Mutating a minibinder against a DUF1330 domain-containing protein

A proline set among aromatic side chains, in a loop that also carries histidines and a glycine, is the most distinctive residue of this site. The target is a DUF1330 domain-containing protein from Nitrobacteraceae, and the binder has 79 residues. All structures and binding outcomes here are computational estimates, and none has been measured.

Target sequence: MILNELTPQALDAARKTIGDGPVVMVNLLWFHERPHYPHGFAGAKESSREAYYQGYAGAIRAVAADLGIEMELVYAGDRLSGLLAGPDEDWDDIAIVRYRSLDDLRRIVETKAYQETAQPHRLAAIANWRFFATKSK

Starting binder: GYVRENDIIKSVRMIGLIEDDDGQRYAIFIAKTKNGEKILVRRITVYDNGREEWEQIVDEEDAKRVVAIYEKLLAEENQ

Predicted starting complex, target first:
Amino acid sequence: MILNELTPQALDAARKTIGDGPVVMVNLLWFHERPHYPHGFAGAKESSREAYYQGYAGAIRAVAADLGIEMELVYAGDRLSGLLAGPDEDWDDIAIVRYRSLDDLRRIVETKAYQETAQPHRLAAIANWRFFATKSK
Amino acid sequence: GYVRENDIIKSVRMIGLIEDDDGQRYAIFIAKTKNGEKILVRRITVYDNGREEWEQIVDEEDAKRVVAIYEKLLAEENQ
Repeated sequence: MILNELTPQALDAARKTIGDGPVVMVNLLWFHERPHYPHGFAGAKESSREAYYQGYAGAIRAVAADLGIEMELVYAGDRLSGLLAGPDEDWDDIAIVRYRSLDDLRRIVETKAYQETAQPHRLAAIANWRFFATKSK
Repeated sequence: GYVRENDIIKSVRMIGLIEDDDGQRYAIFIAKTKNGEKILVRRITVYDNGREEWEQIVDEEDAKRVVAIYEKLLAEENQ
């Protein structure tokens, strides 16, 4: 079975349901205790949070800028407490990013620049992830 | 070629994410090394709480087995 990942194909399929309007992407994140880079990976970060917030966020913003795509960081925060959360729901961080459309995110993800400079950092950082497309009220 | 334990990896690009018939998950990459592009395969273990651990497959025959599974799945999907 071929599994889903954040790919241009997955985003293109999701666009049919979500439409072409502005989207606010909600990320629920669990970090690896230590970043999981391939052996000998150049540019490896020392911690999972550095991998995500410096490596991934830095690289994806650079790709977006080169494409003329606006990415707006709406919120980023680390958990103080899971007041009404079970052990499998106690996410480490929440990051929320607005795009003008889901197609903008697809255009970023389809580039070799994203796949080579951003994606390795996200994979190294994140042990589990939930990614919701939402529409502002 | 396949990435060896001592290769220095400049970059990677994921080309596949699969689950075999036993429920074992694998990720397949094209890796840029000083000696050209090579295939890198990583095994993914998913624990009860949903966290994942990723381990490089260093045995070439095991990596080839995983790539063959991936190629078969691609052929089936594109029919």

The proline is target P38, and binder L40 and R42 initially rest against it, while binder I9 forms backbone hydrogen bonds with target G40 and A42. The binder's strands also meet the target's N-terminus, its helical surface from K112 to L123, and a strand at A127 and N128. Each candidate is made from and compared with the template, the best design so far.

Candidate 1. The predicted effect of F29W with R42Y on binding is detrimental. In the template, binder F29 in strand 2 lies against target L123, while R42 in strand 3 hydrogen-bonds to the backbone of target H36 and touches P38. The candidate cannot be placed reliably. Tryptophan may crowd the leucine, or tyrosine may miss arginine's hydrogen bond. Neither mutation is kept.

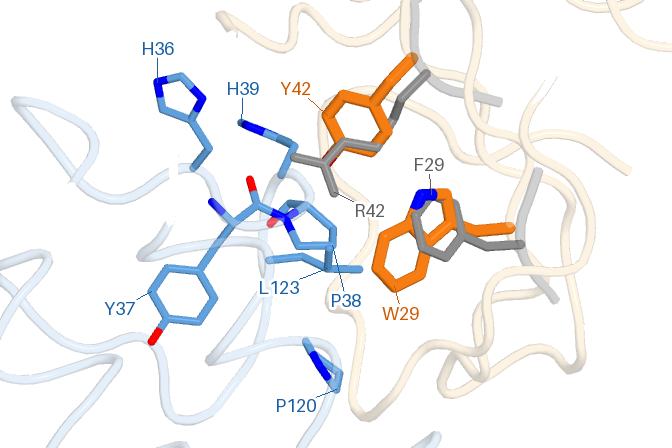
Binder R42Y and F29W, with old side chains gray and new ones orange, near target H36, Y37, P38, H39, P120 and L123 in blue. Here and below, any dashes link polar atoms that lie close in one sampled model; the description keeps to bonds found in a majority of the models.

Candidate 2. E5S, R42Q and E53T likely make a poorer binder than the template, which stays. Binder E5 uses its backbone to bond to target H39, and binder R42 and E53 both hydrogen-bond to target H36. Shorter side chains might not reach that histidine, although no dependable model of the complex is available to check this.

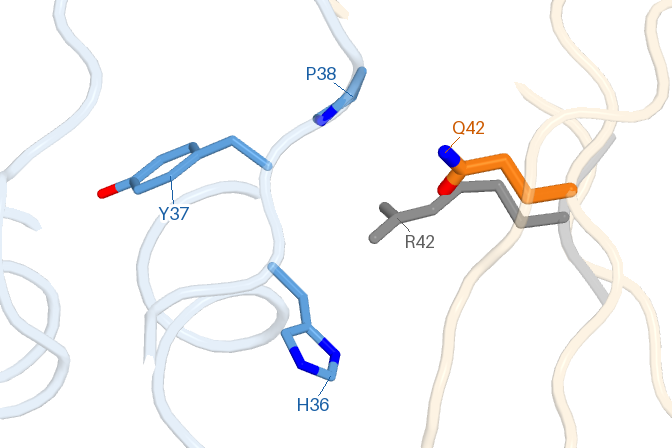
Binder R42Q beside target H36, Y37 and P38.

Candidate 3. Predicted affinity for V12M with R51A is an improvement over the template. In strand 1, binder V12 touches only target P120, whereas M12 also reaches P38 and F41. In strand 4, A51 gives up arginine's packing on target W30 and its bond to the F31 backbone, and only grazes W30 and A127. Binder I9, R13 and N49 gain contacts with target P38, K112 and W30, respectively. A flexible, nonpolar methionine bridging loop and helix is a plausible reason, though it is not tested alone. Both mutations carry forward.

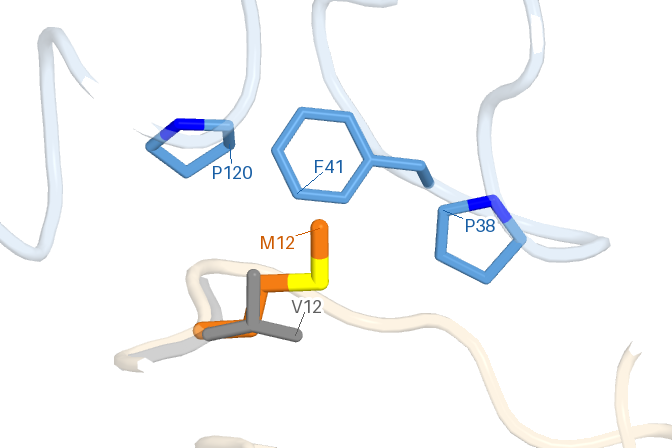
Binder V12M with target P38, F41 and P120.

Candidate 4. The computed result for K10M with N49Y is much weaker binding. Binder K10 only brushes target A42, while N49, in a loop, sits against target W30 and D88. A tyrosine ring may be too large there, but the candidate's placement is uncertain. The template is unchanged.

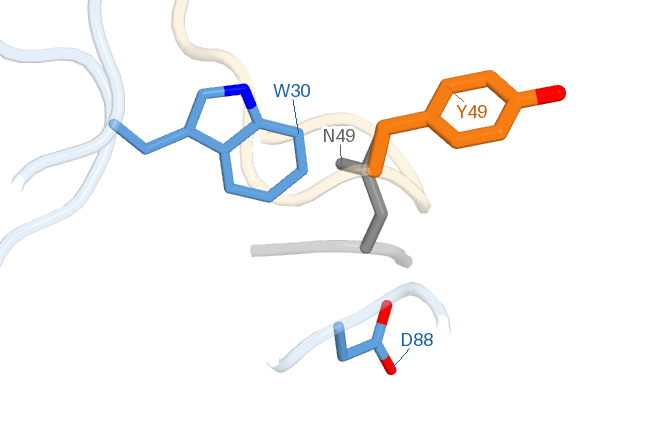
Binder N49Y overlaid on the earlier pose, near target W30 and D88.

Candidate 5. With R4K and V58E, the binder is predicted to hold more tightly than the template. Neither loop position has a steady target contact before or after. Elsewhere, the backbone of binder W54 gains a hydrogen bond to target H36, and binder L17 loses its contact with target E5. These shifts do not clearly explain the gain. This candidate becomes the template.

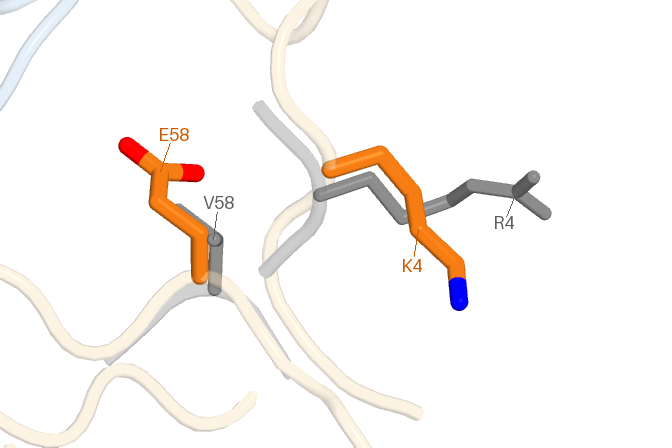
Binder V58E and R4K, with no target residue near enough to draw.

Candidate 6. Taken together, N6D and E52Q appear in the prediction to disfavor binding strongly. Binder N6 is a loop residue with no steady partner, and E52 pairs with target A127 backbone to backbone, which needs no particular side chain. The candidate has no trustworthy pose, and the old contacts leave the loss unexplained. It is set aside.

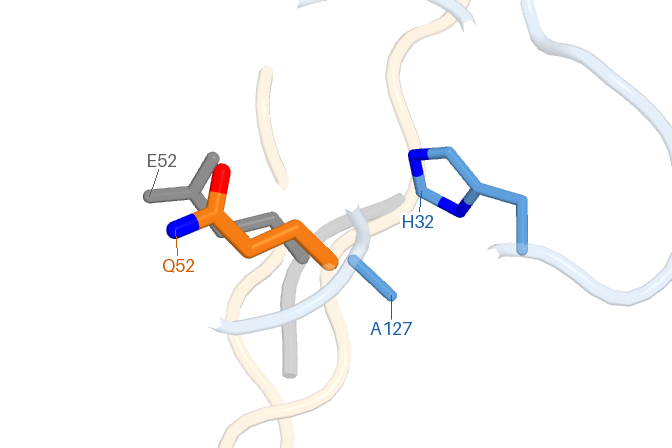
Binder E52Q overlaid on the earlier pose, near target H32 and A127.

Candidate 7. The modelled effect of Y47K, E52Q and E61A on binding is favorable. Binder Q52 keeps the backbone pairing with target A127, and positions 47 and 61 still make no steady contact. Binder W54 gains packing on target H36, while I18 loses its contact with target I2, and E19 and N49 lose backbone bonds to target M1 and N128. The contacts offer no clear cause, though all three mutations make the binder's charge more positive. Since E52Q is tolerated here, N6D is the likelier culprit in candidate 6. All three enter the template.

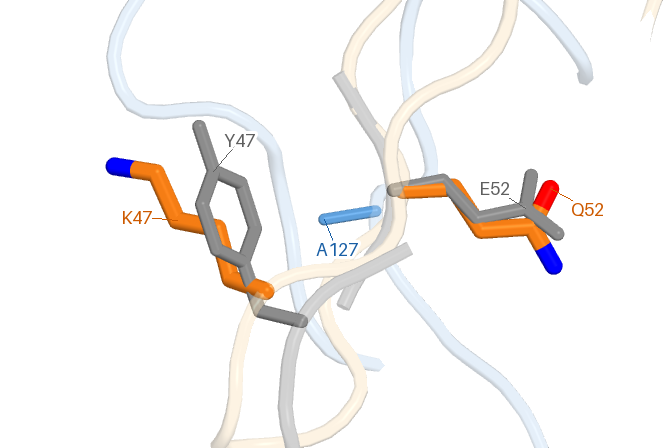
Binder E52Q and Y47K, shown with target A127.

Candidate 8. R13F with I39V likely gives a far poorer binder than the template. Binder R13 in strand 1 lies along target K112, Q115 and E116, while I39 has no steady target contact. Phenylalanine removes a positive charge near K112 but may suit this polar surface badly. No reliable complex emerges, and both mutations are dropped.

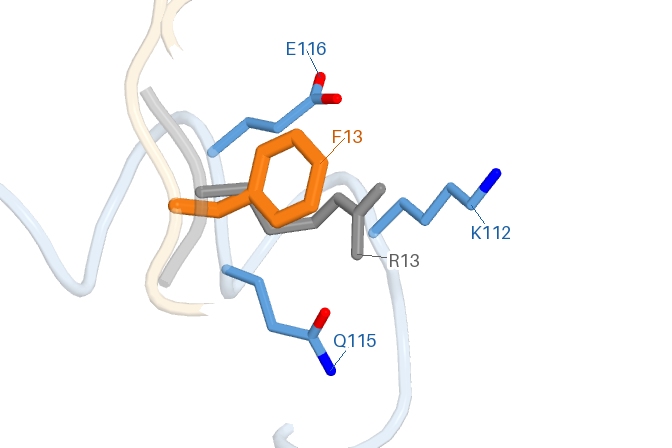
Binder R13F overlaid on the earlier pose, near target K112, Q115 and E116.

Candidate 9. Predicted affinity for R13E with E58R declines sharply, so the template stays. Glutamate at binder position 13 could attract target K112, but it would also sit near the negative E116. In the current template, binder E58 hydrogen-bonds to target H39, a bond that arginine may not preserve. With the new pose unresolved, either charge reversal could be responsible.

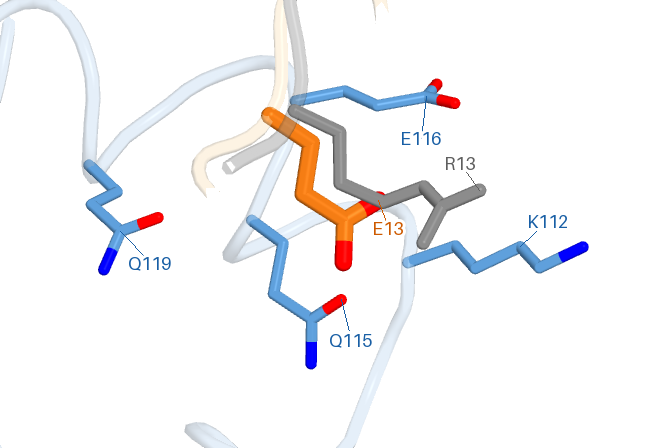
Binder R13E overlaid on the earlier pose, near target K112, Q115, E116 and Q119.

Candidate 10. For R42H, Q52I and E53Y, computed binding is much weaker. Binder H42 touches target P38 but lacks arginine's bond to the H36 backbone. Binder Y53 still lies against H36 but loses glutamate's hydrogen bond to it. Binder I52 retains the pairing with target A127 and adds a backbone bond to H32. The result suggests that packing cannot replace the polar contacts around H36. None of the three is kept.

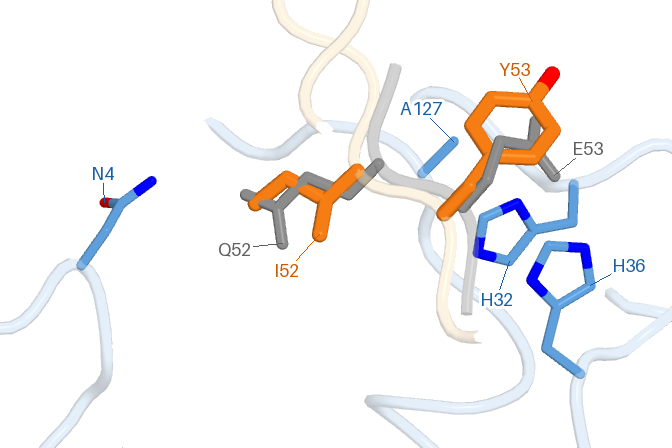
Binder Q52I and E53Y with target N4, H32, H36 and A127.

Candidate 11. With S11H, R13Q and E53L, the binder is expected to be far looser than the template. Binder S11 just grazes target F41 and E116, where histidine may need more room. Q13 lacks arginine's reach along the target helix, and the L53 side chain cannot hydrogen-bond to target H36. These remain possibilities because the model settles on no clear pose. The candidate is discarded.

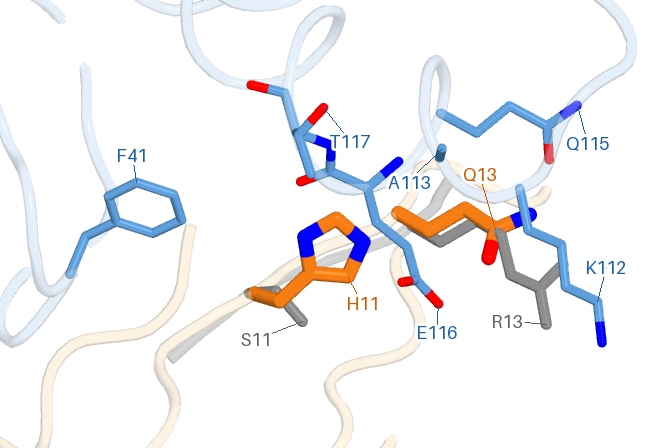
Binder R13Q and S11H overlaid on the earlier pose, near target F41, K112, A113, Q115, E116 and T117.

Candidate 12. As a group, I9V, M12Q and R13M appear to weaken predicted binding greatly. Binder I9 and M12 share target P38 and F41, with M12 extending to P120. A smaller valine and a polar glutamine could erode this nonpolar cluster, while M13 removes a charge beside target E116. The new contacts cannot be assigned, and the template stands.

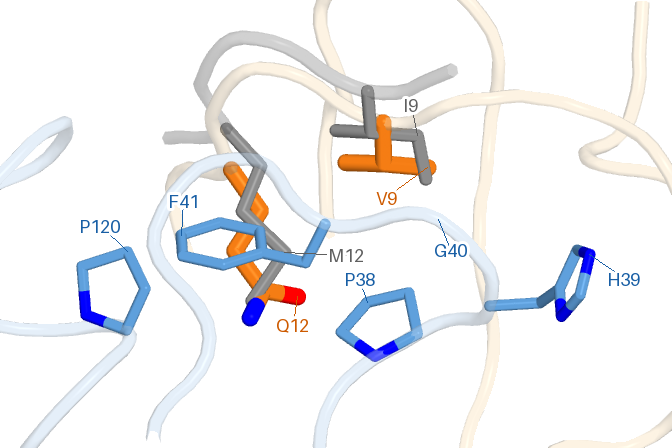
Binder I9V and M12Q with target P38, H39, G40, F41 and P120.

Candidate 13. The predicted effect of R13F, I18F and Q52A on binding is strongly detrimental. The binder adopts a different pose. Its position 13 leaves the target helix for H32 and H36, and position 52 leaves target A127 to form backbone bonds with E110 and Q115 and touch K112. Position 18 has no steady partner in either design. The new contacts apparently do not make up for the old arrangement, and the mutations are not retained.

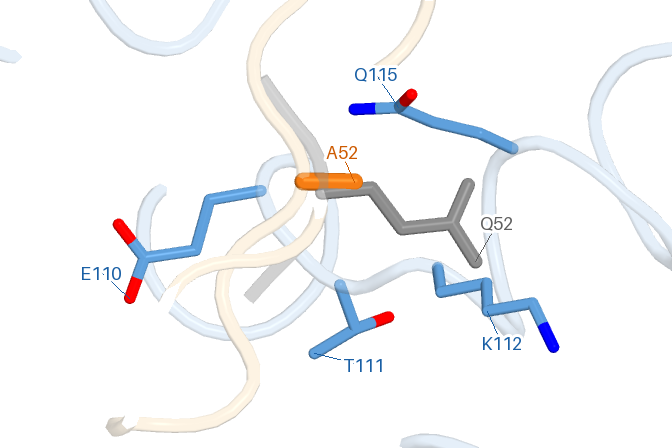
Binder Q52A near target E110, T111, K112 and Q115, with the old binder overlaid on the new pose.

Candidate 14. L40F and A51S likely yield a much poorer binder than the template. Binder L40 in strand 3 rests on target P38, where a rigid ring may fit less well. Binder A51 only skims target W30, A127 and N128, so position 40 seems the likelier cause, although no firm pose supports this. Both are dropped.

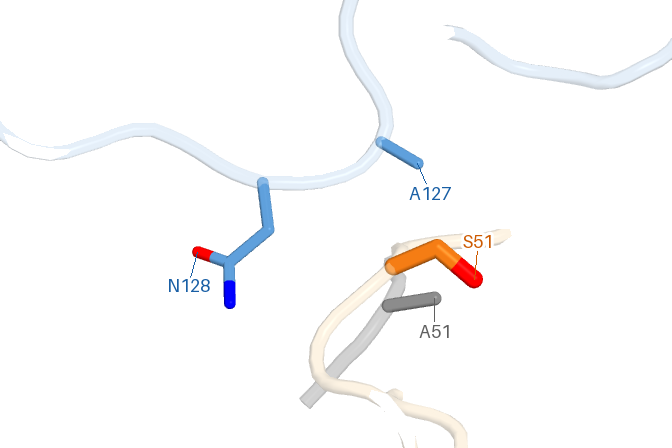
Binder A51S overlaid on the earlier pose, near target A127 and N128.

Candidate 15. Modelled affinity for E5S with L17W falls far below that of the template, which is retained. Binder E5 now makes only glancing contact with target H39, and L17 lies against target L3. Tryptophan may be too bulky for this leucine pairing at the target's N-terminus, but its position is not reliably predicted and E5S may contribute.

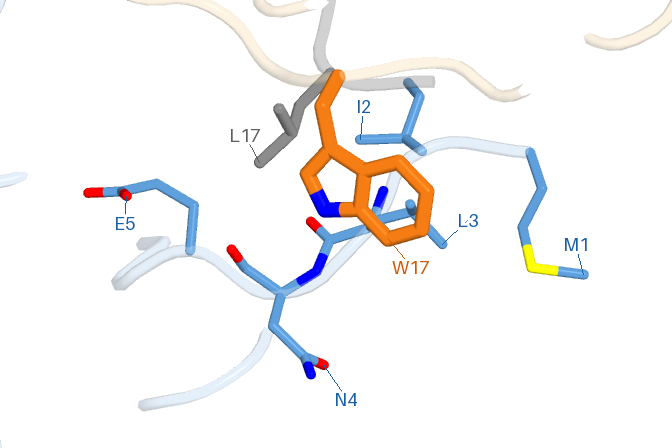
Binder L17W overlaid on the earlier pose, near target M1 through E5.

Candidate 16. The computation for S11L with E19M gives much weaker binding. Both binder positions are marginal in the template, S11 near target F41 and E116, and E19 near target M1. Making them nonpolar produces no convincing complex, and such light contacts do not explain so large a loss. Neither mutation carries forward.

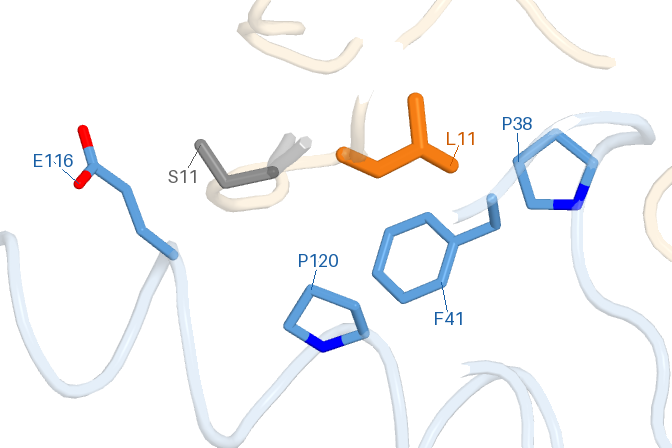
Binder S11L overlaid on the earlier pose, near target P38, F41, E116 and P120.

Candidate 17. With I9L and K32L, binding is predicted to be far looser. Binder K32 in strand 2 forms a salt bridge with target E116, which leucine cannot make. I9L moves a side-chain branch and might disturb the fit against target P38 and F41. The candidate's orientation is uncertain and the effects cannot be separated. The template stays.

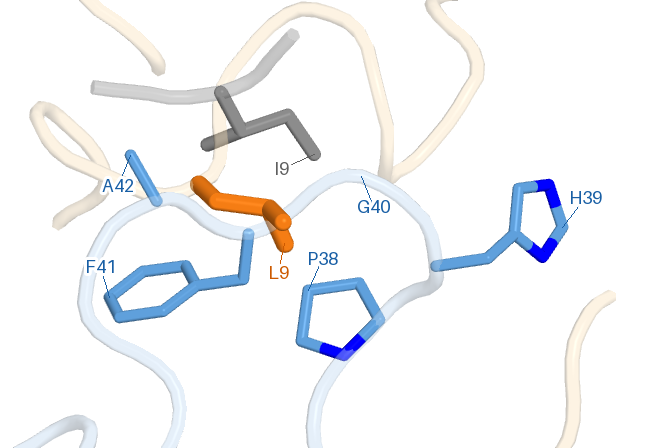
Binder I9L overlaid on the earlier pose, near target P38 through A42.

Candidate 18. Together, R13D, I18Y and E19F appear strongly unfavorable to computed binding. Binder D13 would put a short acidic side chain near target E116 and probably lose arginine's packing. The aromatics replace I18, which has no steady partner, and E19, which only brushes target M1. No secure pose shows them gaining anything, and the candidate is rejected.

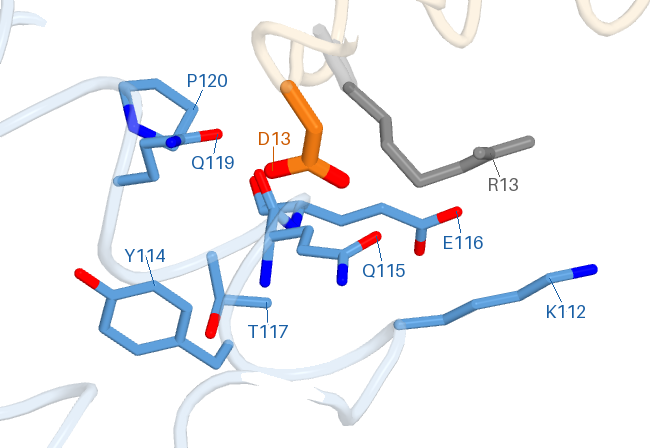
Binder R13D overlaid on the earlier pose, near target residues including K112, Q115, E116 and Q119.

The best design overall is candidate 7, which carries R4K, V12M, Y47K, R51A, E52Q, V58E and E61A. It is predicted to bind far better than the start, and its interface is modelled with confidence.

Final binder: GYVKENDIIKSMRMIGLIEDDDGQRYAIFIAKTKNGEKILVRRITVKDNGAQEWEQIEDEADAKRVVAIYEKLLAEENQ

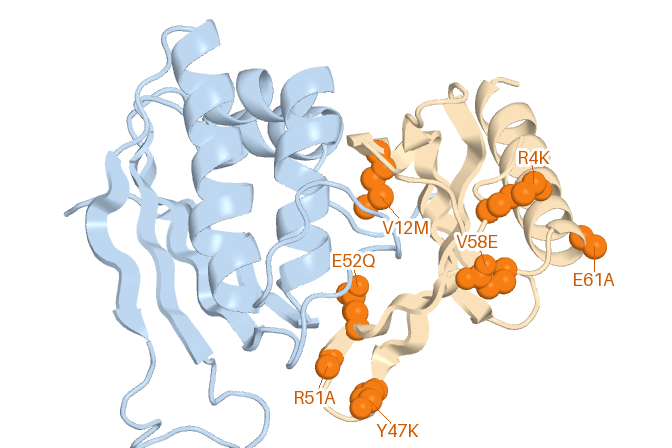
The final complex, with the target pale blue, the binder pale orange and side chains that differ from the start as orange spheres.

The predictions favor aliphatic side chains around target P38: binder I9 and M12, which also touch F41, and L40. Methionine spans from that loop to target P120. Binder F29 and W54 cover target L123, and L17 meets target L3. Backbone hydrogen bonds tie binder I9 to target G40 and A42, G50 to N128, and Q52 to A127.

They also favor polar partners for the target's histidines and charged helix: binder R42 and E53 for H36, E58 for H39, and K32 for E116. Arginine remains the preferred choice at binder position 13 despite nearby target K112, since every candidate replacing it fares far worse.

The predictions argue against trading those polar groups for hydrophobic ones, enlarging binder L17, F29 or L40, and putting a polar residue at position 12. Every candidate combines mutations, and some gains arise at positions with no steady side-chain contact, so each of these preferences is an inference.